Shaping a nanobody against an HTH merR-type domain-containing protein

This site on an HTH merR-type domain-containing protein poses a problem of mixed chemistry. Its helices set leucines and valines among arginines and glutamates, so a binder has to cover greasy surface while accommodating charges of both signs. The site also includes an extended stretch near the N-terminus, rich in serine and alanine.

The target sequence: MTMASSSTAAESEAAGPGAPMMHIGQLAERSDMSLRTIRHYDETGLLRPSGRTEGGFRLYTERDLERLLVIRRMKPLGYTLEEMGEVLTIVDALGATTDPARAAGLRADLLRFADSAKERRARLERNLEWADEYIELLESL

The starting nanobody: QLQLVESGGGLVQAGGSMRLSCAASRNIEMAYVGWHRQAPGKQRELVAKIFDKSTDYADSVKGRFTISRDNTKNTVYLQMNSLKVEDTAVYYCAARPFLLSLEYWGQGTQVTVSS

Backbone model:
Amino acid sequence: MTMASSSTAAESEAAGPGAPMMHIGQLAERSDMSLRTIRHYDETGLLRPSGRTEGGFRLYTERDLERLLVIRRMKPLGYTLEEMGEVLTIVDALGATTDPARAAGLRADLLRFADSAKERRARLERNLEWADEYIELLESL
Amino acid sequence: QLQLVESGGGLVQAGGSMRLSCAASRNIEMAYVGWHRQAPGKQRELVAKIFDKSTDYADSVKGRFTISRDNTKNTVYLQMNSLKVEDTAVYYCAARPFLLSLEYWGQGTQVTVSS
Repeated sequence: MTMASSSTAAESEAAGPGAPMMHIGQLAERSDMSLRTIRHYDETGLLRPSGRTEGGFRLYTERDLERLLVIRRMKPLGYTLEEMGEVLTIVDALGATTDPARAAGLRADLLRFADSAKERRARLERNLEWADEYIELLESL
Repeated sequence: QLQLVESGGGLVQAGGSMRLSCAASRNIEMAYVGWHRQAPGKQRELVAKIFDKSTDYADSVKGRFTISRDNTKNTVYLQMNSLKVEDTAVYYCAARPFLLSLEYWGQGTQVTVSS
């Protein structure tokens, strides 16, 4: 695409070889999550390492970090591990397909999750209002 | 759609400082955000990137440039200190939402460093 194009979306340059891998400790530090939580996600299948060293130590990619950061946003909305896994599976399938019909179906599935998230957000907003009211009550006593 | 608008460019003397701003049309906490630059006749190069709590810089700007984010304003900044003539370029803000391959680009802002 030329530099003269208007502000538009463009495909990222394809990732080159040598994308860095990180150990679980580095992933924990970068995601601000405990080692126990990340191991739990491996054990339950929500987030499995993308590779292993010759010694069997877990290796994760930057895409795995992205998944973990998305998971960190989904938990406060009350999604289960199974529901979070379903979303990530749909996203992976969408990235892998070149069939426009399949892609459209997968996007429709994500839109249903987006609608669900909007409802959960609205519930959190109401809870925030109630918390503010309670705080004001306590402060007025 | 995500829209990005750069500002803050202009003319500055070598050794000077300048701050670029990239205002996003919505929250960009769940995105890689980077500053790129393109000097005349050269290929566009990544200068700095930020995602979540991590930052990374091109070797040519380490120690001189700082990328930061203000999530309350949906804005990413590039603080450029100790500017050199070779920093002269059009600077572009780009954002790639997590898990997507699609990247959104601003129109660019000119930075000219005079000796």

All structures and changes in binding described here are computed, not measured. Residues are numbered sequentially along each chain, without an antibody numbering scheme. Each variant carries one mutation in the template, the best nanobody so far.

Does isoleucine in place of Tyr104 strengthen the binder's hold on the target? No, predicted binding stays roughly where it was, and the template keeps tyrosine. This CDR3 residue rests against the target's Ala9, whereas isoleucine finds no steady partner. The binder shifts and its Phe51 picks up the target's Leu69, which may offset the loss.

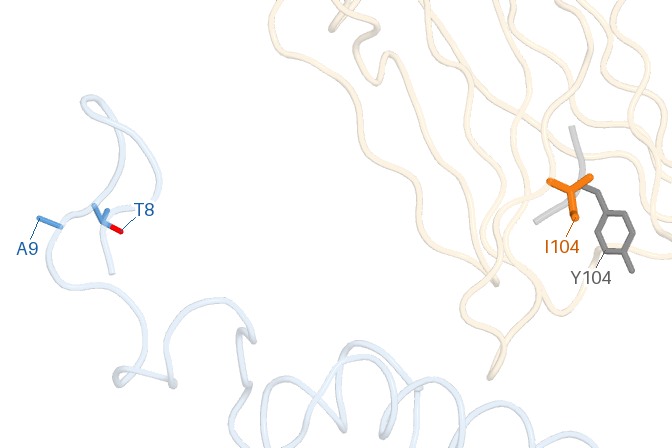
Isoleucine (orange) in place of Tyr104 (gray), with the target's Thr8 and Ala9 (blue). Only one of the repeated predictions is pictured each time, with dashes for its possible hydrogen bonds; a bond that most other predictions lack is treated as absent in the text.

Is binding up, down or flat with tyrosine in place of Leu102? Flat, by prediction, so leucine stays. In CDR3 it lies against the target's Ala9 and Glu11, and tyrosine keeps only Ala9. The contact with Glu11 seems to matter little.

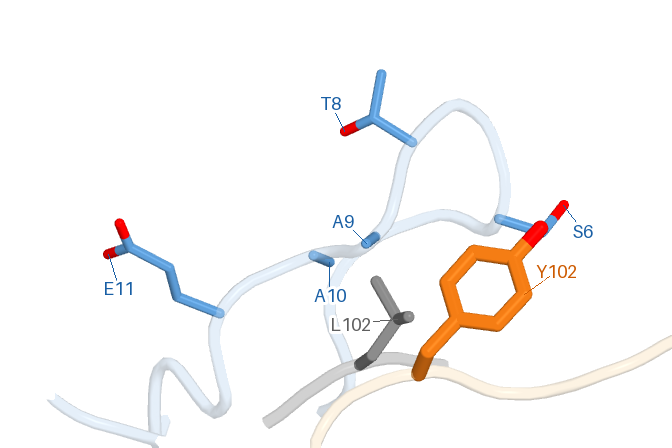
Tyrosine in place of Leu102, with the target's Ala9, Ala10 and Glu11.

Does arginine in place of Ser101 strengthen or weaken the complex? It is predicted to do neither and is not adopted. This CDR3 position gives up hydrogen bonds to the target's Glu11 and Ser12 but retains its backbone-to-backbone bond with Ser12. That pairing needs no particular side chain, which may explain the tolerance.

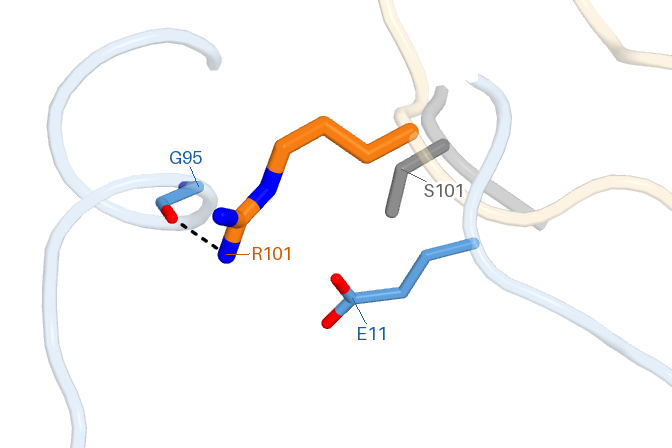
Arginine in place of Ser101, with the target's Glu11 and Gly95.

Does isoleucine in place of Phe51 tighten the binder's grip? Yes, predicted binding is far stronger, and this variant becomes the template. The CDR2 phenylalanine touches the target's Leu65, while isoleucine reaches both Leu65 and Glu62. The binder's Lys49 gains a salt bridge to Glu62, and its Ser54 a hydrogen bond to the target's Arg30. The smaller, branched side chain plausibly lets CDR2 settle more snugly.

That apparently outweighs some costs. The binder's Tyr32 loses its hold on the target's Glu62 and Glu66, and the target's Arg63 parts from the binder's Leu99 and now lies near the like charge of the binder's Arg96.

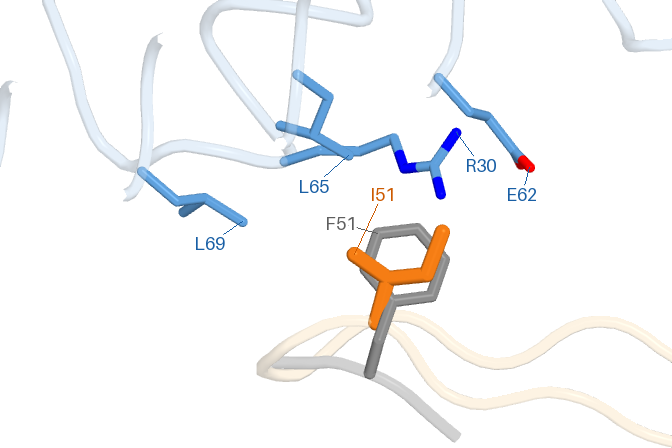
Isoleucine in place of Phe51, with the target's Arg30, Glu62, Leu65 and Leu69.

Up, down or flat: where does binding go with asparagine in place of Lys53? Far down in the prediction, so lysine stays. This CDR2 lysine forms a salt bridge with the target's Asp32. Asparagine, shorter and neutral, makes no lasting contact, suggesting that the charge pair is an important anchor.

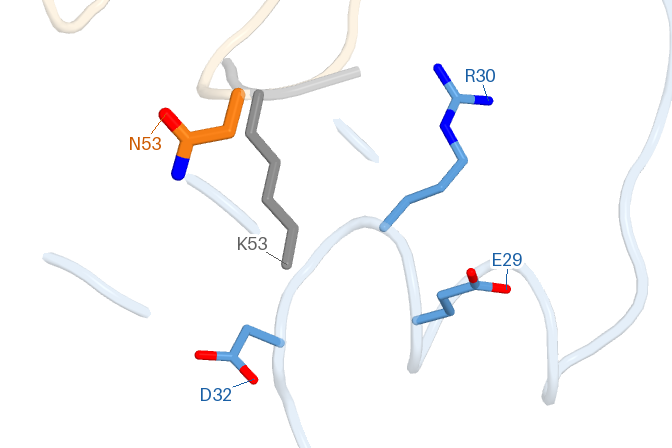
Asparagine in place of Lys53, with the target's Glu29, Arg30 and Asp32.

Does histidine in place of Lys53 strengthen or weaken the complex? It greatly weakens the modelled complex and is set aside. The binder can no longer be placed reliably, so there are no new contacts to read. Histidine is mostly uncharged at neutral pH and, like asparagine, probably lacks the reach and charge to pair with the target's Asp32.

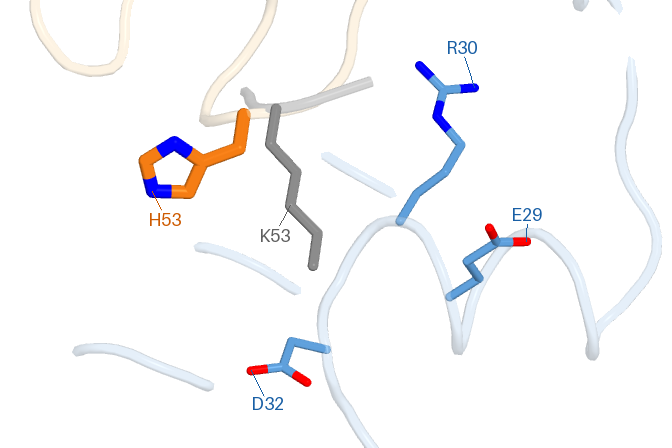
Histidine in place of Lys53, with the target's Glu29, Arg30 and Asp32.

Does aspartate in place of Leu100 help the binder hold on? No, predicted binding gets much weaker, and leucine is retained. This CDR3 residue only grazes the target's Arg63, yet with aspartate no dependable binding arrangement emerges. The contacts do not explain so large a loss.

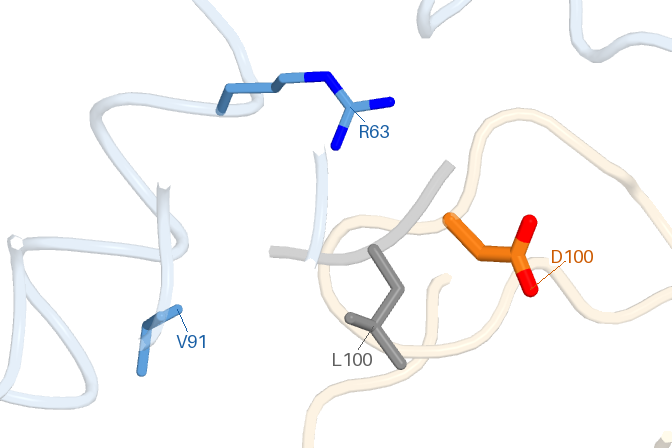
Aspartate in place of Leu100, with the target's Arg63 and Val91.

Does binding rise, fall or stay flat with glutamine in place of Leu100? It is predicted to fall steeply, and the template is unchanged. Leucine's light touch on the target's Arg63 again gives way to an uncertain placement. Glutamine is neutral, so charge alone cannot account for both results. Perhaps the loop needs a hydrophobic residue here to keep its shape.

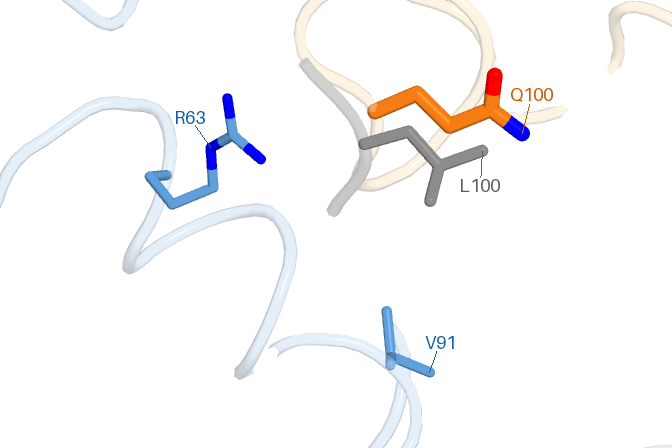
Glutamine in place of Leu100, with the target's Arg63 and Val91.

Is the complex stronger or weaker with leucine in place of Asp52? Far weaker, as computed, so aspartate stays. From CDR2 it touches the target's Leu69 and forms salt bridges with Arg72 and Arg73, whereas leucine keeps only Leu69. The binder shifts, and its Lys49 and Ile51 lose the target's Glu62. New contacts from its Met30 and Tyr32 evidently cannot replace a negative charge facing the arginines.

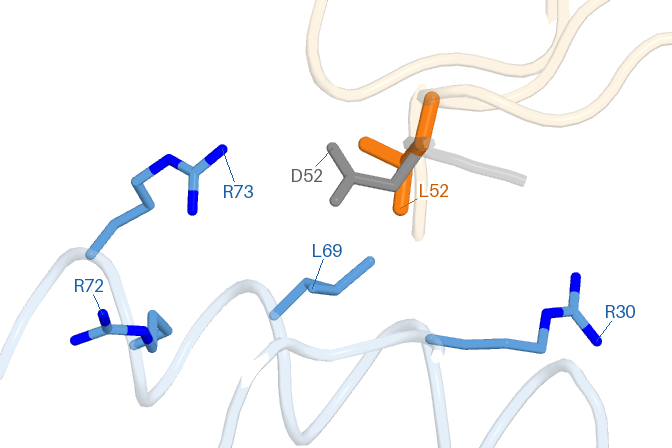
Leucine in place of Asp52, with the target's Leu69, Arg72 and Arg73.

Does asparagine in place of Tyr32 strengthen the binder's hold? Yes, predicted binding improves, and the mutation joins Ile51 in the template. The CDR1 tyrosine only brushes the target's Glu62 and Glu66, while asparagine makes a hydrogen bond to Glu66. Either that bond or the reduced bulk could be responsible.

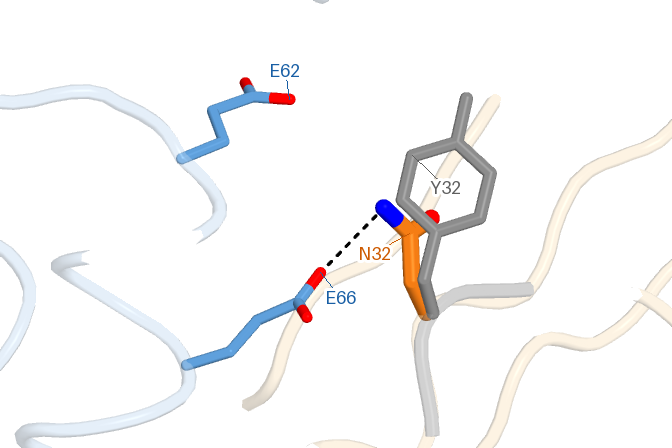
Asparagine in place of Tyr32, with the target's Glu62 and Glu66.

Is binding up, down or flat with valine in place of Asn32? Up, by prediction, and valine takes over in the template. It gives up the hydrogen bond and scarcely meets the target's Glu66. Meanwhile the binder's Leu99 gains backbone hydrogen bonds to the target's Arg63 and Glu66, and the binder's Arg96 no longer crowds Arg63, although contacts with the target's Arg73 and Leu88 are lost. Position 32 seems to help by being compact and letting CDR3 seat well, more than by bonding directly.

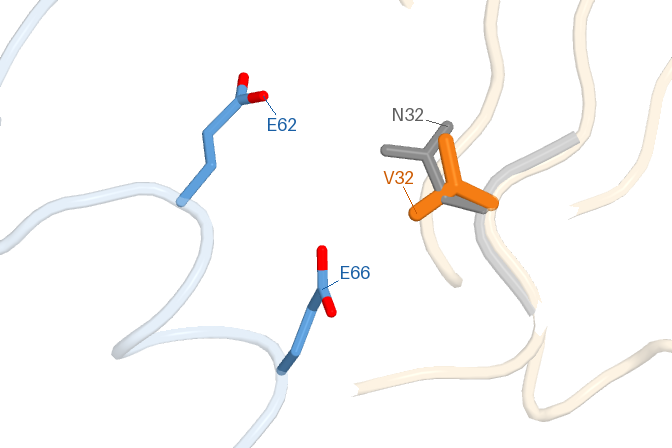
Valine in place of Asn32, with the target's Glu62 and Glu66.

Does isoleucine in place of Arg96 strengthen or weaken the complex? It weakens the modelled complex, so arginine remains. Its salt bridge from CDR3 to the target's Glu66 disappears, and isoleucine finds no stable contact. The binder's Leu99 and Ser101 also lose contacts, suggesting that the bridge steadies the loop.

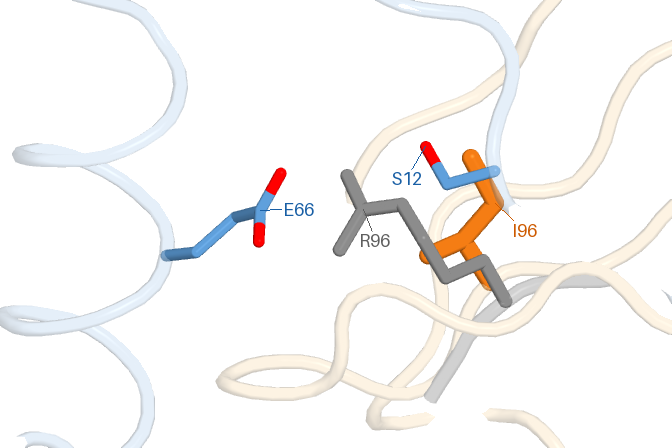
Isoleucine in place of Arg96, with the target's Ser12 and Glu66.

Does leucine in place of Glu103 give the binder a firmer grip? No, predicted binding is far weaker, and glutamate stays. This CDR3 residue pairs backbone to backbone with the target's Ala10 and rests on Ser12, while leucine merely skims that stretch. The binder moves, losing links to the target's Ser7, Glu11 and Asp32. Leucine has the same backbone, so the glutamate side chain may help keep the pairing aligned.

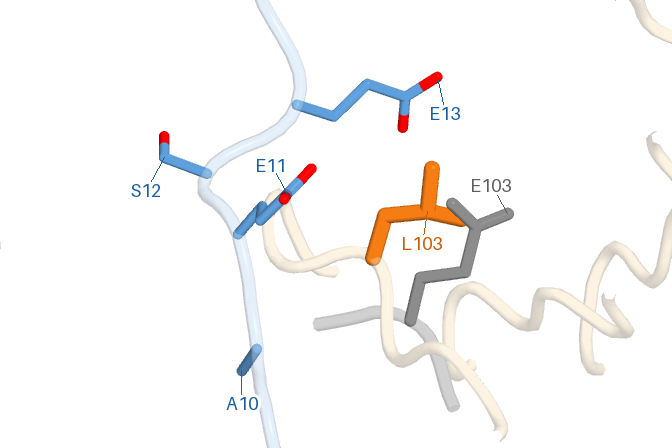
Leucine in place of Glu103, with the target's Ala10, Glu11, Ser12 and Glu13.

Up, down or flat: what follows methionine in place of Leu102? Predicted binding is flat, and the template keeps leucine. Leucine lies against the target's Ala9 and Ala10, whereas methionine holds neither, and the shifted binder loses hydrogen bonds to the target's Ser7, Glu11 and Ser12. The contacts leave it unclear why this costs so little.

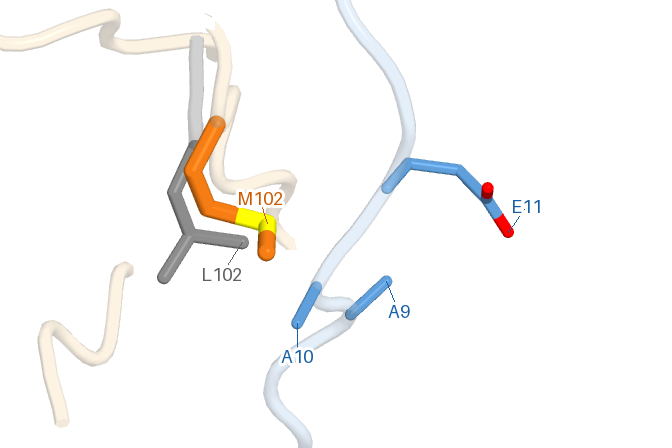
Methionine in place of Leu102, with the target's Ala9, Ala10 and Glu11.

Does tyrosine in place of Leu99 strengthen or weaken the complex? It is predicted to weaken it greatly and is not kept. This CDR3 leucine nestles among the target's Arg63, Glu66, Arg67, Val70 and Val91. Tyrosine reaches farther, to the target's Leu88 and Asp92, but loses the backbone bond to Glu66. The binder shifts and its Phe98 leaves the target's Glu66 and Leu69, so the ring is probably too large for the space.

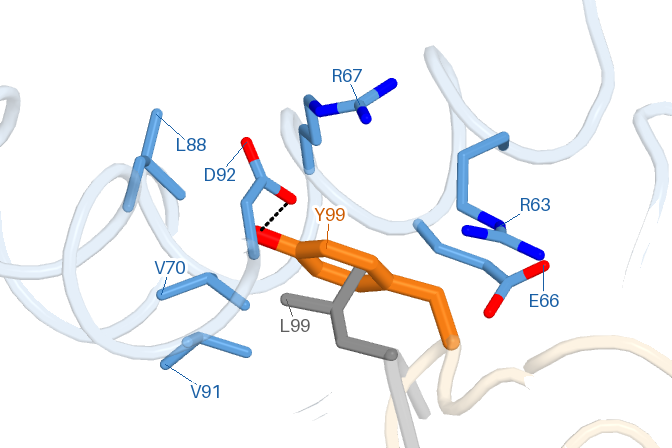
Tyrosine in place of Leu99, with the target's Arg63, Glu66, Arg67, Val70, Leu88, Val91 and Asp92.

The best design overall has isoleucine in place of Phe51 and valine in place of Tyr32. It is predicted to bind far better than the start, with a confidently modelled interface.

Its sequence: QLQLVESGGGLVQAGGSMRLSCAASRNIEMAVVGWHRQAPGKQRELVAKIIDKSTDYADSVKGRFTISRDNTKNTVYLQMNSLKVEDTAVYYCAARPFLLSLEYWGQGTQVTVSS

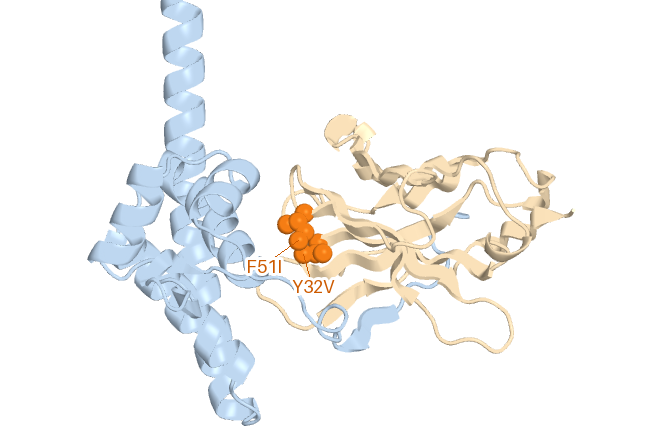
The final complex, with the target pale blue, the binder pale orange and the side chains of its Val32 and Ile51 as orange spheres.

What does this target want from a binder? The predictions favor a hydrophobic center bordered by matched charges. The binder's Met30, Ile51, Phe98 and Leu99 cover the target's helical surface around Leu65, Leu69, Val70 and Val91. The binder's Lys53, Asp52 and Arg96 pair with the target's Asp32, Arg72 and Glu66, respectively, and every replacement tried at those positions lowers predicted binding. Along the target's N-terminal stretch, the binder's Ser101, Glu103 and Trp105 supply backbone pairing.

The predictions also favor compact, branched side chains at binder positions 32 and 51, leucine at 99 and 100, and glutamate at 103, while 101, 102 and 104 tolerate the mutations tried. They argue against aromatic bulk at 32, 51 or 99, a polar residue at 100, leucine at 103, and removing the charge at 52, 53 or 96.